A histidine, set among alanines on a short helical stretch, stands out from the largely hydrophobic site considered here. The target is a DUF424 family protein from Thermofilum sp., or possibly one domain of it, and the binder is a 67-residue miniprotein.

Target sequence: MPVARSMQREGAMCYVKVHKVGNDTVVALCDAELLGQEILIGDRLKIRISREFYSGELIPLSSLWEYVEKATVINAFGNAVVEELARRIAAVRHAAVNLGGVLHVQLLLR

Starting binder: MLSESLSLSIYFASQLKKILREYEEKKISGEELKRKLRELAKEVRKRIGEVESFFLGFFFERILIGD

All structures and changes in binding described here are computed, and none is measured. The binder's first helix lies against target Ala91, His94, Ala95, Leu107 and Leu108. Its third helix meets target Val73, Tyr54 and Ile47, and its closing strand runs beside target Arg44 to Lys46. Each mutant is made from the incumbent, the best design so far, and compared with it. Residues belong to the binder unless marked as the target's.

What happens to binding when I10L is introduced?

Result: Predicted binding falls sharply. Ile10, in the first helix, rests against target His94 and Ala95, whereas the leucine mutant cannot be placed on the target with confidence. The two side chains differ only in where they branch, which hints that shape matters here, but the contacts do not explain so large a loss.

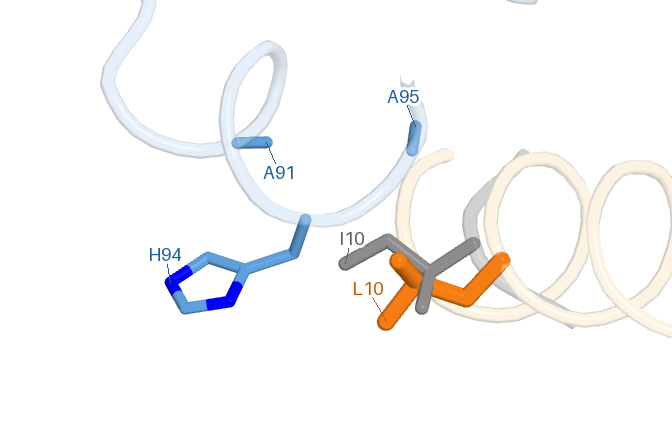
I10L beside target Ala91, His94 and Ala95, with the old side chain gray, the new one orange and target residues blue. Dashes in these pictures mark polar contacts in a single prediction; the text follows the consensus of the predictions, so the two can differ.

Which binds more tightly, the L8F+I10F mutant or the incumbent?

Result: Neither; they are predicted to be about equivalent. Phe8 meets target Leu108 just as leucine does. Phe10 keeps target His94 and Ala95 and adds target Ala91, but Leu6 loses that same alanine. The larger rings may simply redistribute the packing along the first helix.

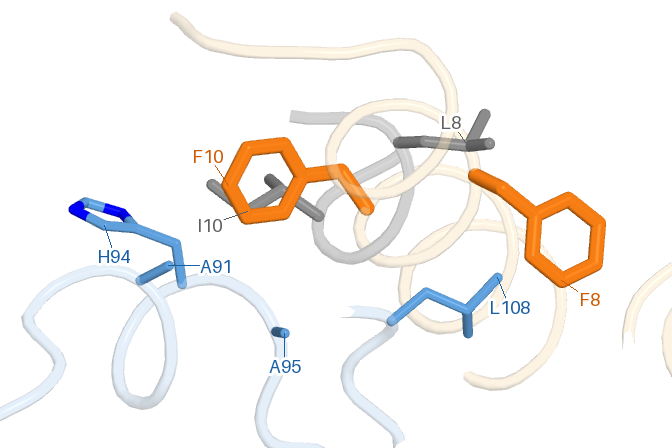
L8F+I10F with target Ala91, His94, Ala95 and Leu108.

Might S9P be expected to weaken binding?

Result: Yes, far poorer binding is expected. Ser9 lies against target Leu107 and hydrogen-bonds to the backbone of target Leu108. With proline, no reliable binding mode emerges. Proline has no hydroxyl to make that bond and tends to disrupt a helix, and either could contribute.

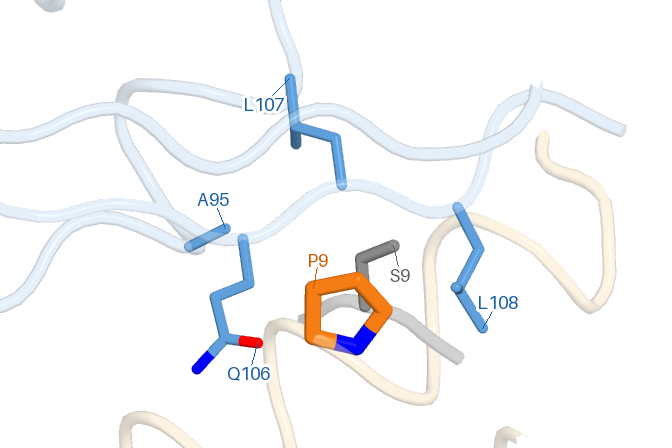
S9P near target Ala95, Gln106, Leu107 and Leu108.

Does L64E leave binding intact, or change it?

Result: It changes predicted binding for the better. Leu64, in the closing strand, has no consistent partner. Glu64 forms a main-chain hydrogen bond with target Lys46, although it also brings a negative charge near target Glu38. Elsewhere, Ile10 gains target Ala91, Phe55 gains target Val73, and Phe58 trades target Ile47 and Phe77 for target Phe53. Better strand pairing plausibly outweighs the repulsion. L64E is carried forward.

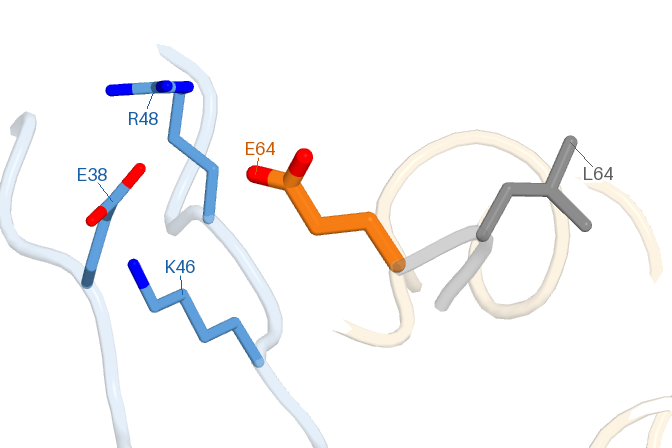
L64E with target Glu38, Lys46 and Arg48.

What does F58L do to binding?

Result: Predicted binding stays about where it is. Phe58, in the third helix, touches target Ser50, Phe53 and Tyr54, while the smaller leucine keeps only target Phe53. The ring's extra reach appears to add little.

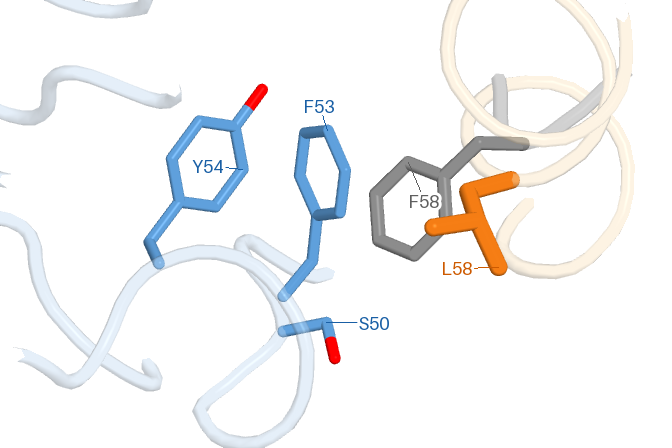
F58L beside target Ser50, Phe53 and Tyr54.

Compare F58N with the incumbent: which binds more tightly?

Result: The two look equivalent in the prediction. Asparagine also retains only target Phe53. In the first helix, Ile10 loses target Ala91 and Lys17 loses a hydrogen bond to the backbone of target His94. Since both leucine and a small polar residue can stand in, position 58 probably bears little of the load.

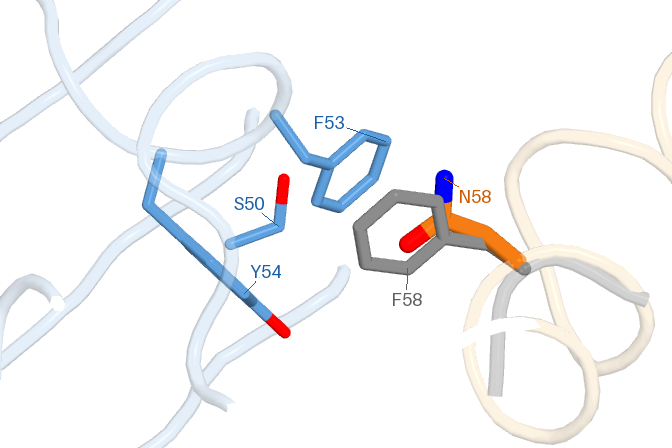
F58N beside target Ser50, Phe53 and Tyr54.

Might the S9Y+K26N mutant bind more poorly?

Result: Yes, it is predicted to bind much more poorly. The incumbent has Ser9 bonded to the backbone of target Leu108, and the loop residue Lys26 in a salt bridge with target Asp43. The mutant finds no dependable placement. Tyrosine may be too bulky for serine's spot, and asparagine lacks the charge for a salt bridge. The two effects cannot be separated, though both mutants that replace Ser9 fare very badly.

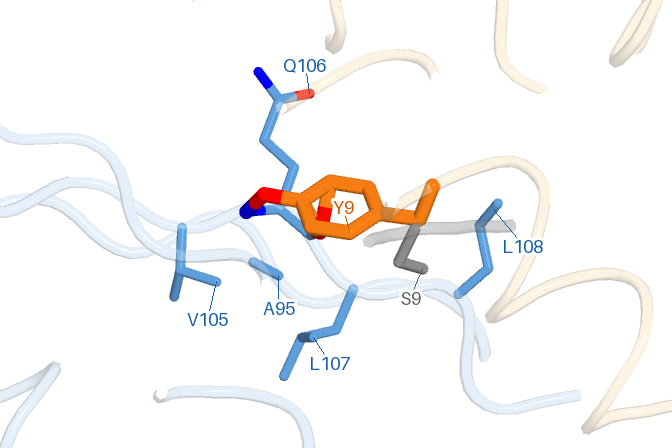
S9Y near target Ala95 and the stretch from Val105 to Leu108.

Should I10W be expected to preserve binding, or alter it?

Result: It alters predicted binding for the worse. Ile10 now spans target Ala91, His94 and Ala95. Tryptophan touches the histidine and hydrogen-bonds to its backbone but gives up both alanines, and the new bond apparently does not compensate. Size alone is no guide, since phenylalanine is tolerated alongside L8F while leucine is not tolerated on its own.

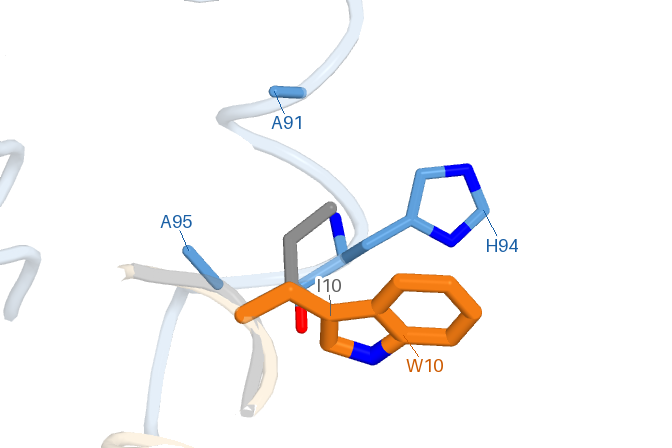
I10W with target Ala91, His94 and Ala95.

How does binding respond to E50M+F59S?

Result: Predicted binding decreases. Both positions lie in the third helix. Glu50 only grazes target Val21, whereas Met50 reaches target Asp24, Val26 and Val73. Phe59 covers target Ile47 and Leu99, whereas Ser59 leaves both and makes a main-chain hydrogen bond with target Arg48. The binder also shifts on the target. Uncovering a hydrophobic patch is a plausible cost, but neither substitution is tested alone.

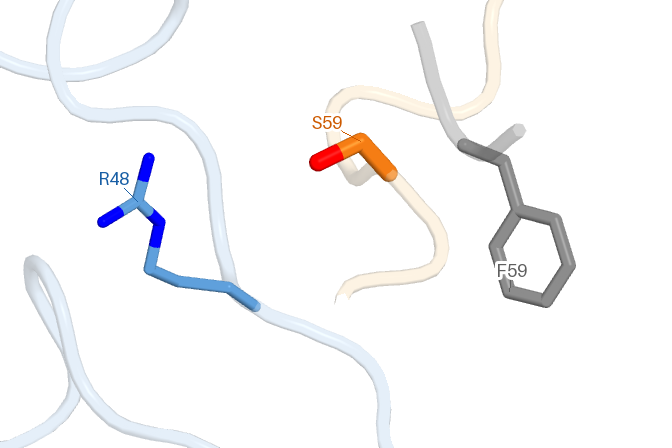
F59S near target Arg48, with the old binder overlaid on the new pose.

Between the E52R mutant and the incumbent, which is the tighter binder?

Result: Neither is predicted to have the edge. Glu52, in the third helix, makes no lasting contact. Arginine forms a salt bridge with target Asp24 and a hydrogen bond to the backbone of target Arg110. However, Val51 loses that aspartate and Ser5 loses its bond to that backbone, so Arg52 may largely be taking over partners already in use.

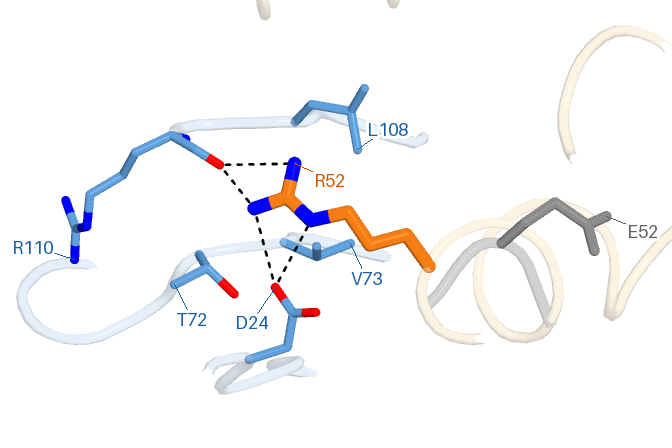
E52R with target Asp24, Thr72, Val73, Leu108 and Arg110.

Is R62N+G66I likely to make binding poorer?

Result: No; the model expects better binding. At the end of the third helix, Asn62 keeps arginine's main-chain hydrogen bond with target Arg48 and drops its contact with target Ser50. In the strand, Ile66 keeps glycine's main-chain bond with target Arg44 and adds packing against target Arg44, Leu45 and Lys46. Tyr23 also engages target Arg44. Isoleucine suits a strand, and asparagine removes a positive charge from beside a target arginine, so either could help. Both substitutions join the incumbent.

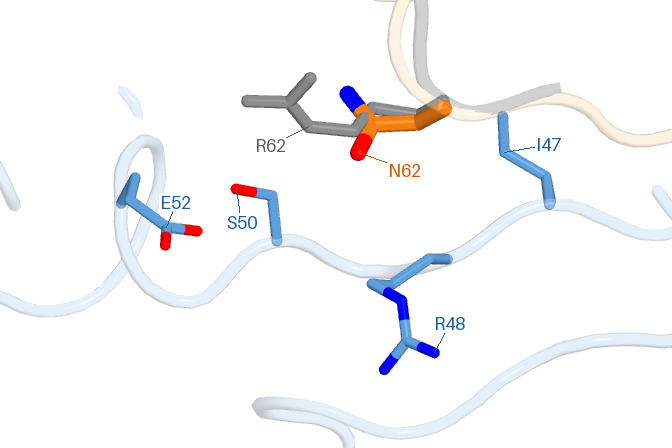
R62N beside target Ile47, Arg48, Ser50 and Glu52.

Does binding change with L33M+F54L?

Result: Predicted binding remains essentially intact. Met33, in the second helix, meets target Leu45 as leucine does. Leu54, in the third, keeps all of phenylalanine's packing partners, target His19, Val21, Val26 and Phe53, though a hydrogen bond to target Asn75 disappears. Both spots seem to accept another hydrophobic side chain.

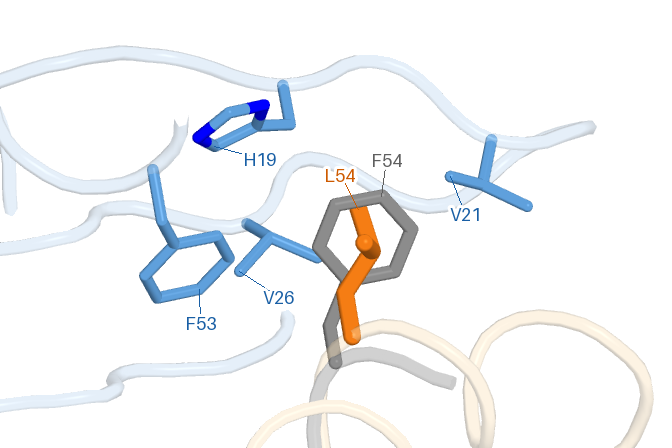
F54L against target His19, Val21, Val26 and Phe53.

What happens to binding with V51N?

Result: It is predicted to weaken. Val51, in the third helix, sits against target Asp24 and Val73, while asparagine touches target Val21 instead. Ser5 and Ile48 both lose hydrogen bonds with target Arg110. A polar amide is probably a poor match for target Val73, and the disturbance seems to spread to the target's tail.

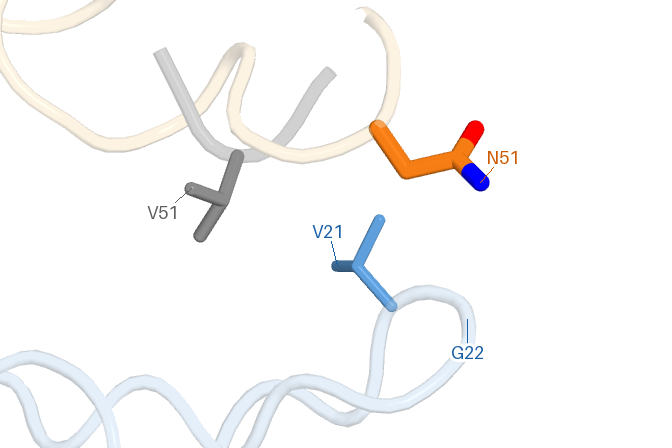
V51N near target Val21 and Gly22, with the old binder superimposed on the new pose.

Which holds the target more tightly, the L20V mutant or the incumbent?

Result: They are modelled as roughly equal. Leu20, in the first helix, only brushes target Leu45 and Leu99, and valine settles against the latter. Leu16 gains target Val97, Tyr23 exchanges target Arg44 for target Ile41 and Leu45, and Ile66 loses target Leu45. These gains and losses appear to cancel.

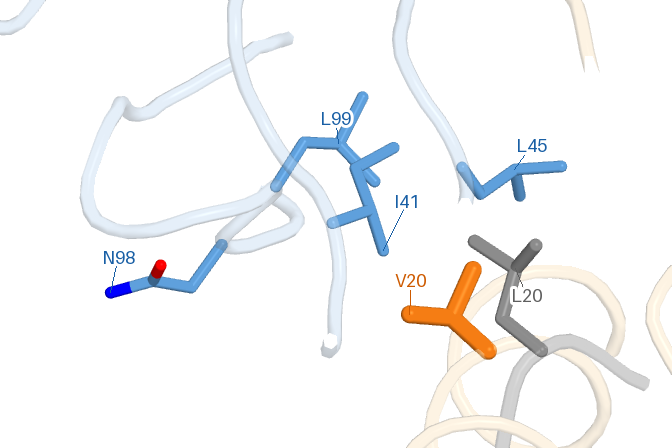
L20V among target Ile41, Leu45, Asn98 and Leu99.

Might A13R+I63V be expected to reduce binding?

Result: Yes, a large reduction is expected. Arg13, in the first helix, keeps alanine's contact with target Ala95 and adds a hydrogen bond to the backbone of target Ala96. In the strand, Ile63 meets target Leu45, whereas Val63 meets target Ile47. Meanwhile Ile10 loses target Ala95, Val51 loses target Val73, and Ile48 loses its bond with target Arg110. A long arginine may unsettle the close fit of the first helix, but the valine could share the blame.

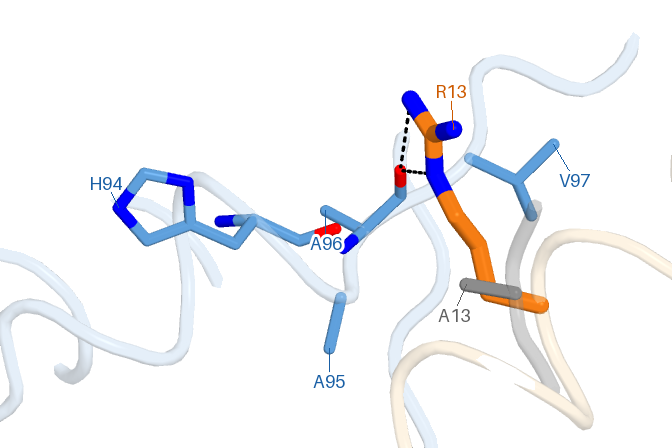
A13R beside target His94, Ala95, Ala96 and Val97.

Does A13G+L33I leave binding as it is, or shift it?

Result: It shifts predicted binding for the worse. Without alanine's methyl group, Gly13 makes only faint contact with target Ala95 and Val97. Ile33 keeps leucine's contact with target Leu45, and Tyr23 loses a hydrogen bond to target Arg44. Glycine removes packing and makes helices less stable, so it is the likelier cause, though it is not isolated.

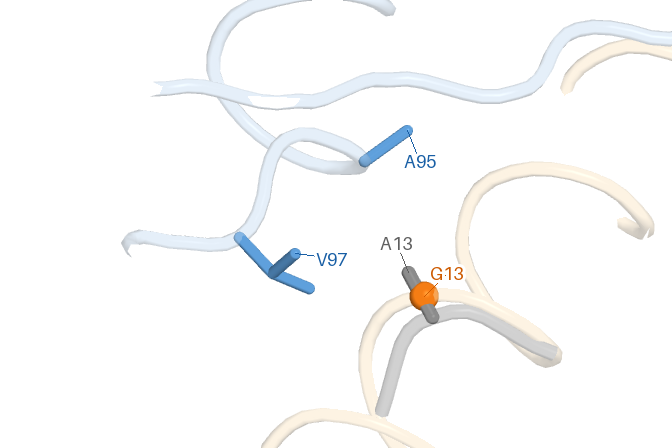
A13G next to target Ala95 and Val97.

What does S5E+F54M+F59G+I63S do to binding?

Result: Predicted binding goes down. Glu5, in the first helix, lies along target Leu108 to Arg110 but lacks serine's hydrogen bond to the backbone of the latter. Met54 preserves phenylalanine's contacts. Gly59 gives up target Ile47 and Leu99, and Ser63 leaves target Leu45 and scarcely reaches target Ile47. Stripping two hydrophobic side chains from this patch is a reasonable explanation, although four simultaneous changes leave it uncertain.

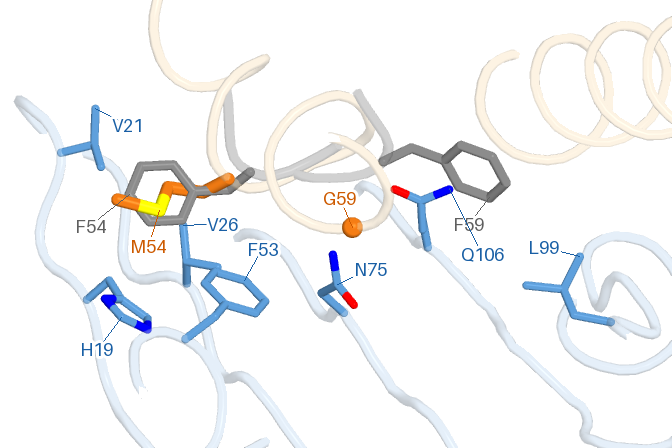
F54M+F59G with target His19, Val21, Val26, Phe53, Asn75, Leu99 and Gln106.

Set I48A against the incumbent: which binds more tightly?

Result: Neither; the predictions are about the same. Like isoleucine, Ala48 in the second helix touches target Leu108 and keeps the backbone hydrogen bond with target Arg110. The extra bulk of isoleucine seems dispensable.

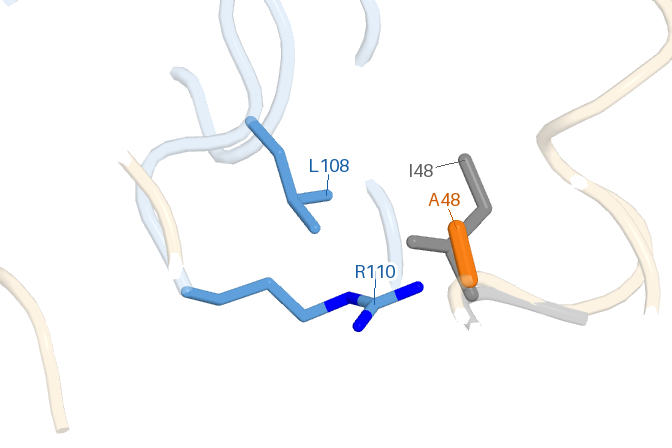
I48A with target Leu108 and Arg110.

Might the L2F+I10V+L56M+F59V mutant bind more poorly?

Result: No; it is predicted to bind better. In the opening loop, Leu2 touches target Leu109, whereas Phe2 lies on target Ala90, Ala91 and His94. Val10 keeps only the histidine from isoleucine's three partners. Met56, in the third helix, is as marginal as leucine, skimming target Asn75 and Gln106. Val59 lets go of target Leu99 but, unlike serine or glycine, holds target Ile47.

Elsewhere, Leu6 gains target Ile89, Leu16 gains target Val97, Tyr23 loses target Arg44, and Ser5 moves its hydrogen bond from the backbone of target Arg110 to that of target Leu108. Phe2 may more than replace the packing given up at position 10, but the credit belongs to the set. All four substitutions are kept.

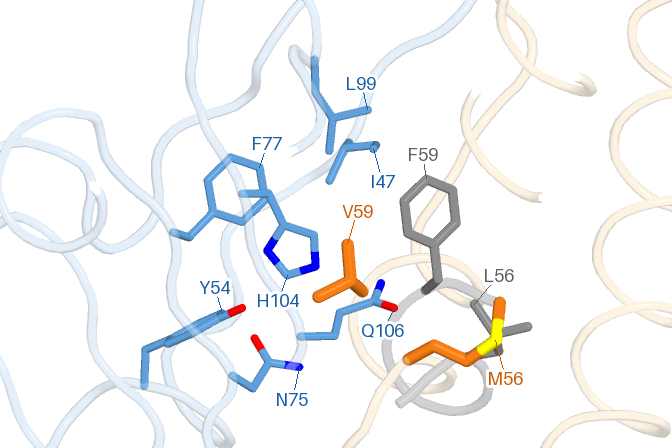
L56M+F59V with target Ile47, Tyr54, Asn75, Phe77, Leu99, His104 and Gln106.

This mutant is the best design overall, carrying L2F+I10V+L56M+F59V+R62N+L64E+G66I. It is predicted to bind far better than the starting design, and its interface is modelled with confidence.

Final binder: MFSESLSLSVYFASQLKKILREYEEKKISGEELKRKLRELAKEVRKRIGEVESFFMGFVFENIEIID

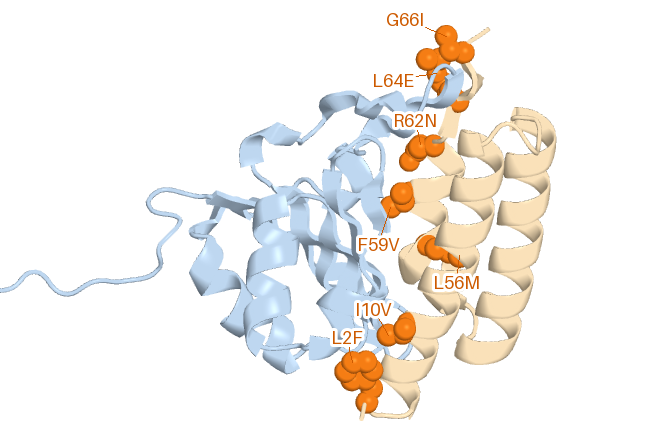
The final complex, with the target pale blue, the binder pale orange and side chains that differ from the start shown as orange spheres.

Along the first helix, the predictions favor a close fit, with Ser9 bonding to the backbone of target Leu108 and Ala13 against target Ala95. Mutants carrying proline or tyrosine at 9, or arginine or glycine at 13, all lose ground, though only proline is tested alone. The surface around target His94 takes hydrophobic cover, best supplied by the design with Phe2 and Val10. Leucine and tryptophan are best avoided at 10.

In the third helix, they favor nonpolar side chains: valine over asparagine at 51 against target Val73, a sizeable one at 54 for the patch around target Val21 and Phe53, and valine or phenylalanine at 59 over target Ile47. Phe55 and Phe60 also make several contacts but are untested. Positions 48 and 58 tolerate smaller residues, and an added salt bridge at 52 brings no net gain.

At the closing strand, they favor main-chain pairing with target Arg44 and Lys46. In the final model, Glu64 also forms a salt bridge with that lysine, and Ile66, introduced together with Asn62, lies against both residues. Isoleucine remains the safer choice at 63, since both mutants that shorten it, each with other changes, are predicted to bind less well.